# A helical minibinder against a cyclic nucleotide-binding domain

The target is a cyclic nucleotide-binding domain-containing protein from Alphaproteobacteria. Its site is a largely hydrophobic surface where helices meet a face of β-strands, with charged side chains along the rim.

Target sequence: MAHDIVIERKVVAAGEYVFKQGSMGRTAYIVQTGSVDILRRDEEGEDRLLANVGPGSIFGEMALIDESPRMASARAGAGEGATVIVVTEQMFLHKLETCDPFIRKLMHIMAETIRDMSKKQQKGTP

The starting binder had 71 residues, forming a long first helix, a loop and a second helix.

Starting sequence: HSRDSDESREERILRLILRLFVRIIIFVIVFELIMANSEDEGEDKEEVEEFIENLKTNFKRYEKAFEEELQ

Backbone model:
Amino acid sequence: MAHDIVIERKVVAAGEYVFKQGSMGRTAYIVQTGSVDILRRDEEGEDRLLANVGPGSIFGEMALIDESPRMASARAGAGEGATVIVVTEQMFLHKLETCDPFIRKLMHIMAETIRDMSKKQQKGTP
Amino acid sequence: HSRDSDESREERILRLILRLFVRIIIFVIVFELIMANSEDEGEDKEEVEEFIENLKTNFKRYEKAFEEELQ
Repeated sequence: MAHDIVIERKVVAAGEYVFKQGSMGRTAYIVQTGSVDILRRDEEGEDRLLANVGPGSIFGEMALIDESPRMASARAGAGEGATVIVVTEQMFLHKLETCDPFIRKLMHIMAETIRDMSKKQQKGTP
Repeated sequence: HSRDSDESREERILRLILRLFVRIIIFVIVFELIMANSEDEGEDKEEVEEFIENLKTNFKRYEKAFEEELQ
């Protein structure tokens, strides 16, 4: 299994985007070197820096949970930029499938529950 | 803060728990990939140890962020 899968790394130059808010994508990342800025557009349309994360930090994982567009932009930090390890949806699902069936089912139930709770909140405001 | 005012406390807590699980699974995937490639290709053991230390530091950051969200 591990012999068939090669680590995918991405070198992202300072100021270049790994992904932008609103785009579709189900790939998660982990910072190996450098740093990544996490940005979110406020209600007035301006990008606001939420965090600058360094080696060992995970980002982009929320798209794996709720299948929504990217909730924030990820941009390689100033200076050296970043090298990120790429974790695809396929890698995630494969691990989830082989790890423990109870954990897999529990995670699906939690995701659906969150989705249902969000729909009730939205439906309560015509 | 304005967005959180529309969420129930139960929804917020459940989302935090699910996010933590997803992060743990991603950490495990990356650990396995690093270890497999290190053994296969003779990758630098120093690089692996540095990555593990970075993961420990990152775990402390998650703990702090989780504590702040509960307050």

Nothing was tested at the bench: the structures and all changes in binding are computational predictions. Every mutation below is in the binder, and each variant was compared with the best design so far.

## The face of the long helix

The first variant was V22I/L33E/N58A. V22 sat against target E61, I65 and F92, L33 against target I5 and I7, and N58 hydrogen-bonded to target G56 and S57. Affinity was expected to stay about the same, so the starting design was retained. I22 additionally reached target M107, while E33 kept only I7 and A58 lost the hydrogen bonds. Gains and losses may have cancelled.

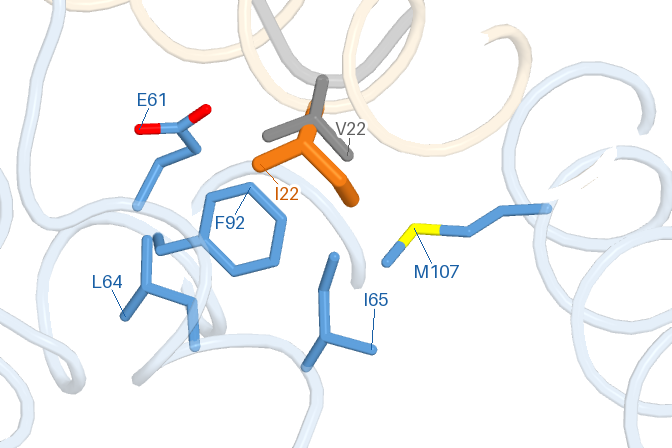
V22I among target E61, I65, F92 and M107, with the old side chain gray, the new one orange and target residues blue. These views use one predicted model apiece and draw its polar contacts as dashes; some don't hold up in repeat predictions, and the text doesn't count them.

In E10D/F21Y/I29E/L55E, E10 had grazed target M117, F21 had covered L106, M107 and M110, I29 had rested on M91, F92 and K95, and L55 had touched G56. This was expected to be a far weaker binder. The model could not place it reliably. A carboxylate at 29, facing methionine and phenylalanine, is a plausible culprit, since burying a charge costs its hydration.

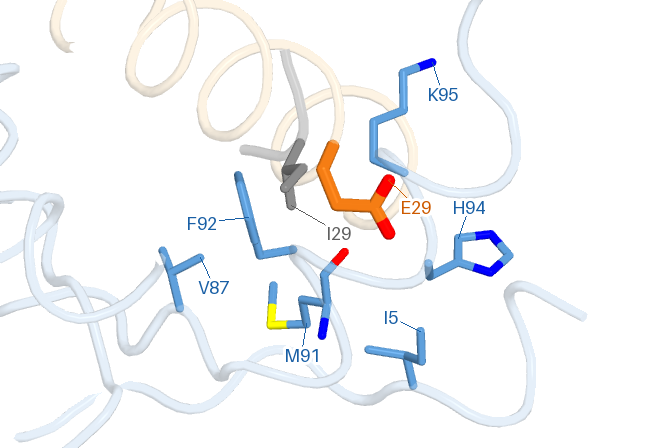
I29E beside target V87, M91, F92 and K95.

Next came L14K/I25Y/N54Y. L14 lay on target M110, T113 and I114, I25 on F92, K95 and M107, and N54 on P55. The combination was expected to reduce affinity, and its position on the target was uncertain. Lysine may have suited the nonpolar patch poorly, or tyrosine may have crowded position 25.

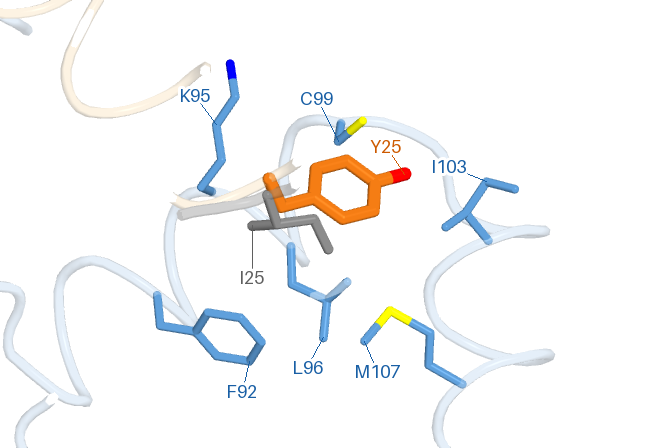
I25Y laid onto the earlier design's pose, near target F92, K95, L96 and M107.

L14W/V28Y/N54M/L55N revisited the residues against target M110, T113 and I114 (L14), P55 (N54) and G56 (L55), adding V28, which brushed K95. A weaker binder was expected. With no dependable complex to inspect, the bulk of the new aromatic rings is only a possible explanation.

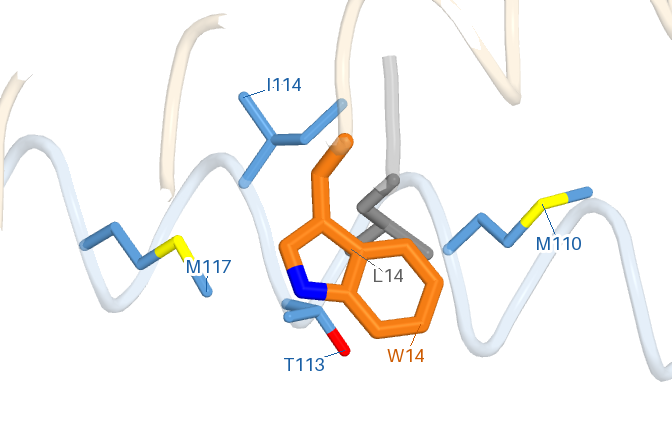
L14W alongside target M110, T113, I114 and M117.

## Around the target's C-terminal helix

S8E changed a serine that only skimmed target M117. No real change in affinity was expected, and it was not adopted. E8 skimmed target Q121 instead, consistent with a peripheral position. Binder R15 gained a hydrogen bond to target S118, while binder F27 lost touch with target I30 and I58.

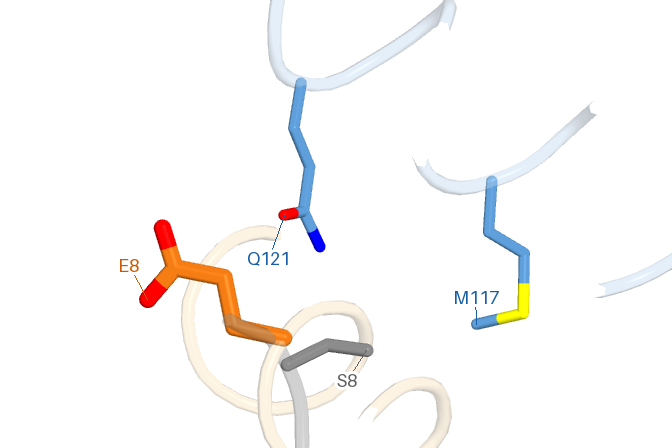
S8E near target M117 and Q121.

F21E/V22I/D40A/L55K replaced the ring on target L106, M107 and M110, the valine on E61, I65 and F92, a loop aspartate with no steady partner, and the leucine on G56. A large drop in affinity was expected, and no convincing binding mode emerged. V22I had been tolerated in other company, so suspicion falls more on the new charges, especially a glutamate facing leucine and methionines.

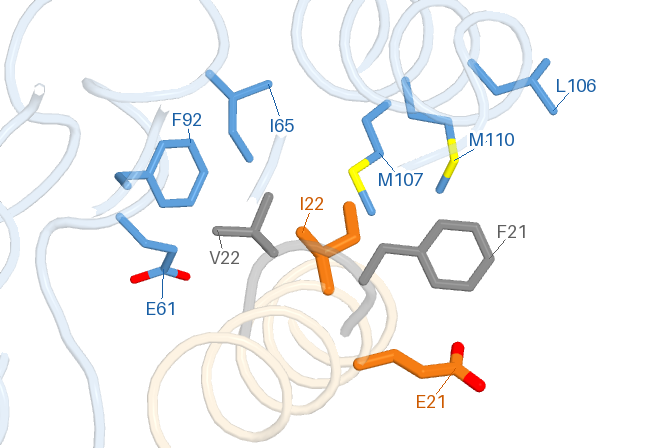
V22I and F21E with target E61, I65, F92, L106, M107 and M110.

In L18Q/N37H/N54D/R61A, L18 had filled a pocket of target I65, M107, M110, A111 and I114. N37 had touched target I7, N54 had touched P55, and binder R61 had grazed G54 and S57. The variant was expected to bind about as well as the start, which stayed in place. Q18 kept only target I65 and I114, H37 and D54 kept their partners, and A61 had none. Binder I26 and L55 picked up target I30, perhaps compensating; the pocket seemed to tolerate a neutral side chain near leucine's size.

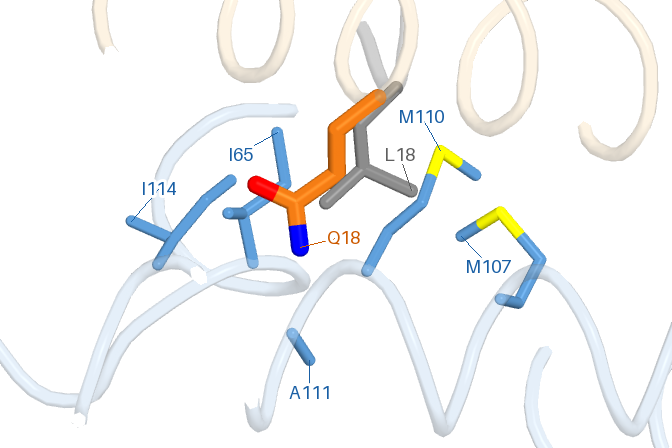
L18Q among target I65, M107, M110, A111 and I114.

## The strand face and the charged rim

L55M altered only the second-helix leucine that rested on target G56. It was expected to enhance affinity, and became the best design so far. M55 packed against target I30, while binder F51 took up contact with G56. The longer, flexible methionine probably fitted the hydrophobic strand surface better without adding polarity.

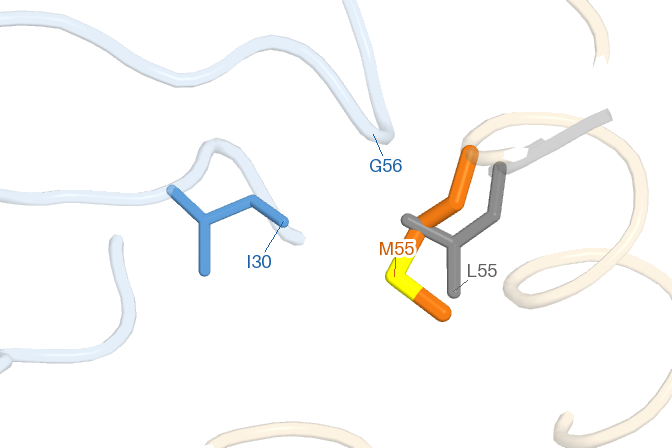
L55M next to target I30 and G56.

On that background came R23F/E32N/N37D/F51P. R23 lay on target I58 and formed a salt bridge with E61, binder E32 paired with target K95, N37 touched I7, and F51 covered target I30, Q32, G56 and I85. The result was expected to be a much weaker binder, with no trustworthy pose. The mutations removed charge pairing and a broad aromatic contact, and proline tends to disrupt helices; any of these could have contributed.

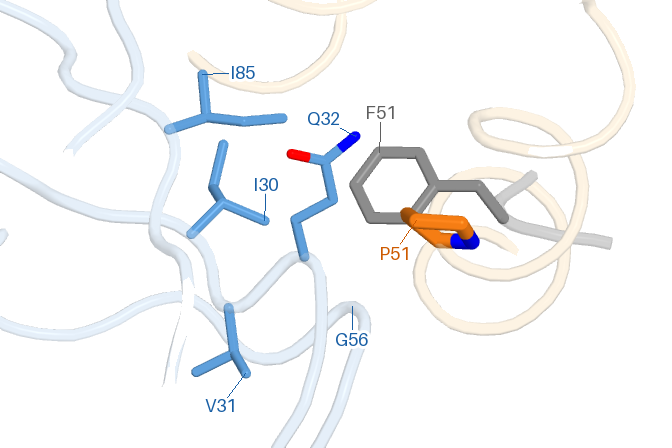
F51P facing target I30, Q32, G56 and I85.

R3K/E32R/L33W involved an arginine with no lasting target contact, the glutamate paired with target K95, and the leucine on target I5 and I7. Affinity was expected to fall. K3 remained free, R32 put a positive charge close to K95, and W33 contacted target I7 and R9. Trading attraction for repulsion is the likeliest cause, though binder F27 and N37 also lost their packing.

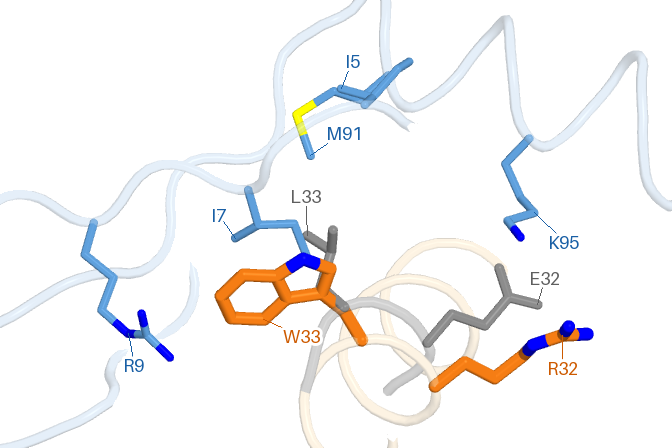
L33W and E32R near target I5, I7, R9 and K95.

R19K/R23Y/L33F changed the arginines that bridged to target E61, with R19 also lying on M62 and I65 and R23 on I58, plus the leucine on I5 and I7. This was expected to reduce affinity sharply. K19 touched only target M62, Y23 kept I58 and hydrogen-bonded to the G56 backbone, and F33 retained leucine's partners. Target E61 was left without its salt bridges, which probably mattered most. Even lysine did not reproduce arginine's pairing here.

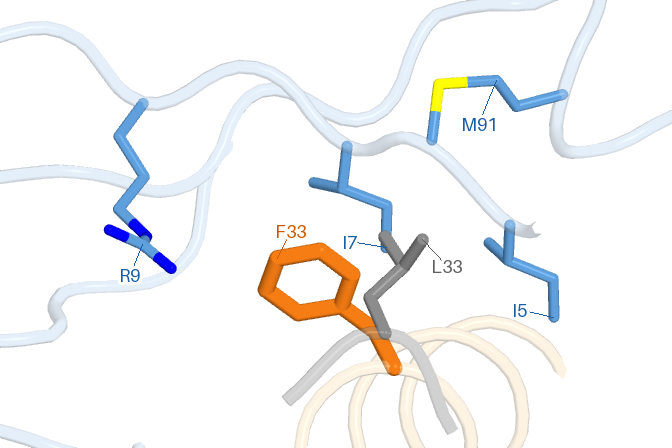
L33F beside target I5, I7, R9 and M91.

In L18D/D40E/F51Y, L18 came from the pocket around target I65, M107 and I114, D40 had no regular partner, and F51 lay on target I30, Q32, G56 and I85. A far weaker binder was expected, and the model found no reliable placement. Short, charged aspartate is probably much harder to bury at 18 than glutamine, although the added hydroxyl at 51 was never tested separately.

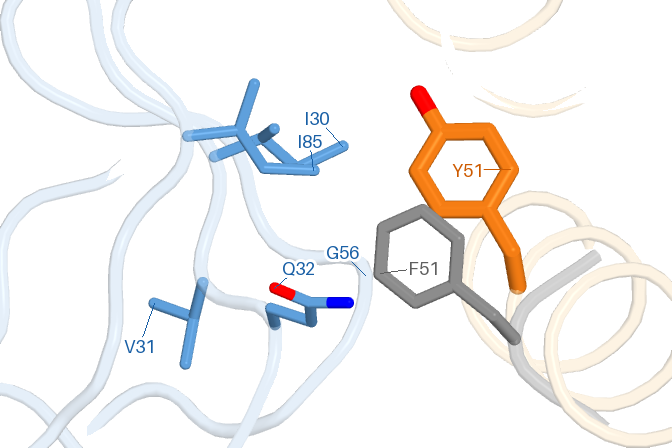
F51Y laid onto the earlier design's pose, by target I30, Q32, G56 and I85.

## The first helix against the target's helices

E11M replaced a glutamate that packed against target M117 and hydrogen-bonded to S118. Affinity was expected to be essentially unchanged, and the mutation was not kept. M11 touched the same residues without the hydrogen bond, suggesting that the bond was replaceable by packing.

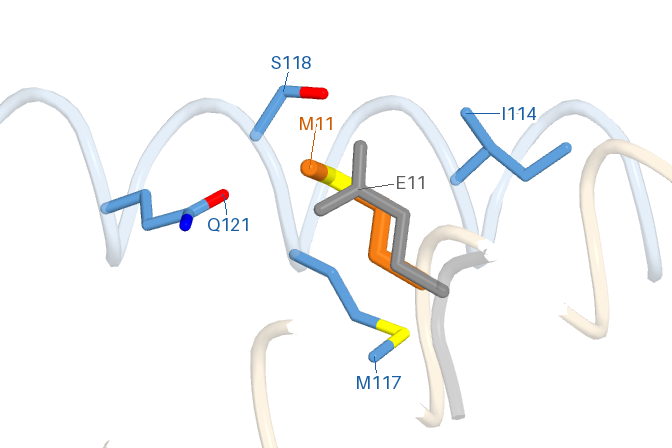
E11M near target I114, M117 and S118.

E11L/R15T/I25L/N54D changed that glutamate on target M117 and S118 again. R15 had lain on target I114 and paired with D66, I25 had touched F92 and K95, and N54 had touched P55. This variant was expected to be a stronger binder, and all its mutations were carried forward. L11 packed on target I114 and M117, T15 only brushed I114, L25 kept F92 and D54 kept P55. Binder I17 and V28 gained target M110 and K95, respectively. Better nonpolar packing may have outweighed the lost polar contacts, but no single mutation can be credited.

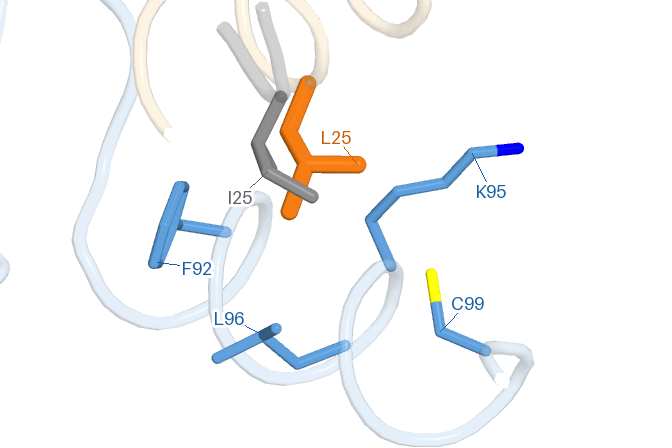
I25L with target F92, K95, L96 and C99.

L18Y alone then altered the leucine enclosed by target I65, M107, M110, A111 and I114. It was expected to reduce affinity. Y18 touched the same residues, but neighbouring binder I17 lost target M110. The ring was probably too large for the pocket and nudged the helix outward.

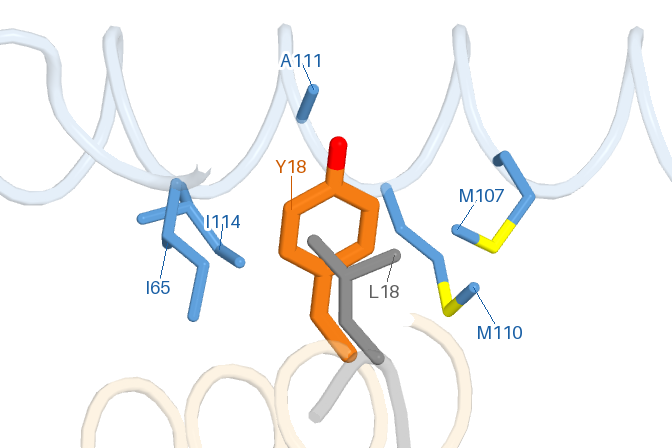
L18Y among target I65, M107, M110, A111 and I114.

## Both helices and the connecting loop

In E7D/I17M/E32S/F51I, E7 had grazed target M117 and Q121, I17 had rested on M110, binder E32 had paired with K95, and F51 had spanned target I30, V31, Q32 and I85. The expectation was a much weaker binder. D7 stayed peripheral, M17 and S32 hardly reached their partners, and I51 kept only target Q32 and I85. Binder F27 also left target I30 and I58. Losing the salt bridge along with the cover over target I30 could explain the drop.

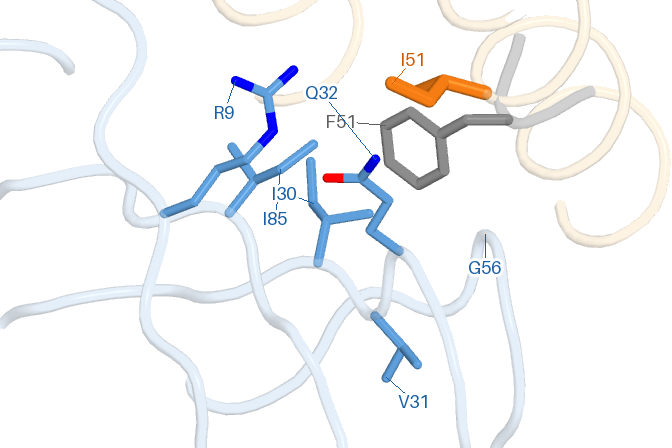
F51I facing target I30, V31, Q32 and I85.

T15R/F21L/I29T/I34S changed residues that had brushed target I114 (T15) or packed on M107 (F21), on V87, M91, F92 and K95 (I29), and on I7 (I34). A steep loss of affinity was expected. R15 regained target D66 and hydrogen-bonded to S118, and L21 touched M107 and M110. However, T29 kept only target M91, and S34 scarcely reached I7. Shrinking these isoleucines to polar residues probably cost more than the arginine returned.

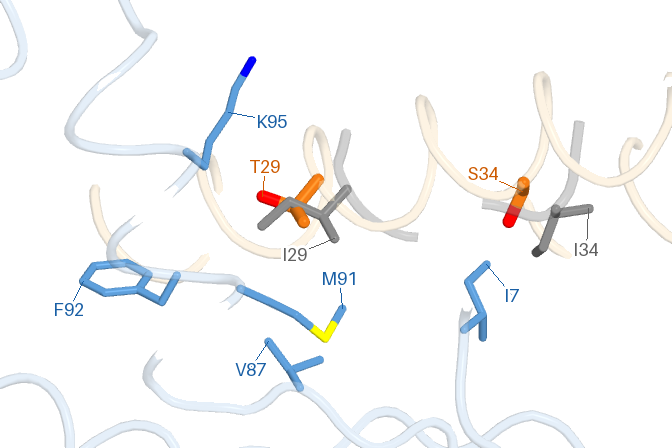
I29T and I34S near target I7, V87, M91, F92 and K95.

In S8E/F21L/E43M, S8 had by now formed a hydrogen bond to target Q121, F21 lay on M107, and loop residue E43 grazed R9. The set was expected to enhance affinity and was adopted. E8 only skimmed target Q121, L21 kept M107, and M43 packed on Q32. Binder D40 formed a salt bridge with target R9, and the backbone of binder G42 hydrogen-bonded to target Q32. A better-seated loop is a reasonable explanation, though E43M was not tested alone.

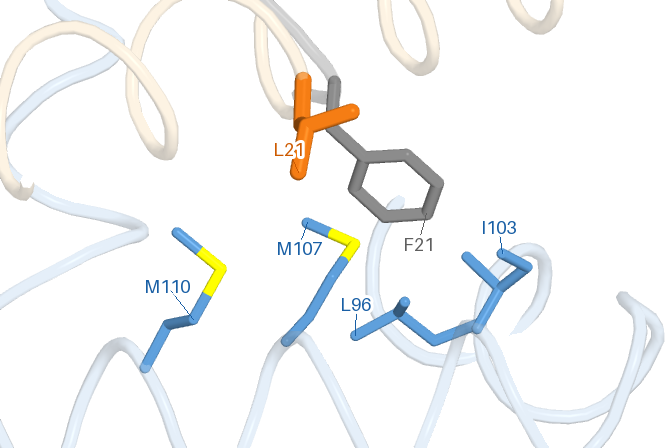
F21L beside target L96, I103, M107 and M110.

## What the target asks of a binder

That last variant was the best overall, carrying S8E/E11L/R15T/F21L/I25L/E43M/N54D/L55M. It was expected to be a far stronger binder than the start, and its interface was modelled with confidence.

Final sequence: HSRDSDEERELRILTLILRLLVRILIFVIVFELIMANSEDEGMDKEEVEEFIEDMKTNFKRYEKAFEEELQ

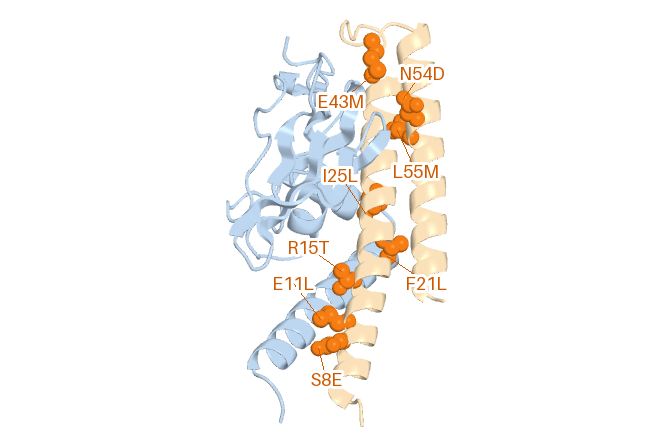
The final complex, with the target pale blue, the binder pale orange and side chains that differ from the start as orange spheres.

The predictions favor a continuous nonpolar stripe along the binder's first helix. Positions 11, 14, 17, 18 and 21 follow the target's helix from M107 to M117, while 22, 25, 26 and 29 surround target F92. Medium aliphatic side chains suit this stripe, with leucine preferred to tyrosine at 18. On the strand face, binder F27, V30, F51 and M55 cover target I30, and methionine at 55 was the only gain traced to a single mutation.

At the rim, they favor arginines at binder 19 and 23 for target E61, and glutamate at 32 for target K95. The loop can add D40 against target R9 and M43 against target Q32. Polar side chains at binder 11 and 15 appeared dispensable.

The things to avoid are charges within the stripe, oversized rings at 18, a small polar residue at 29, a positive charge facing target K95, and loss of the phenylalanine at 51. Apart from tyrosine at 18, these warnings come from combined mutations, so the blame on any one position remains an inference.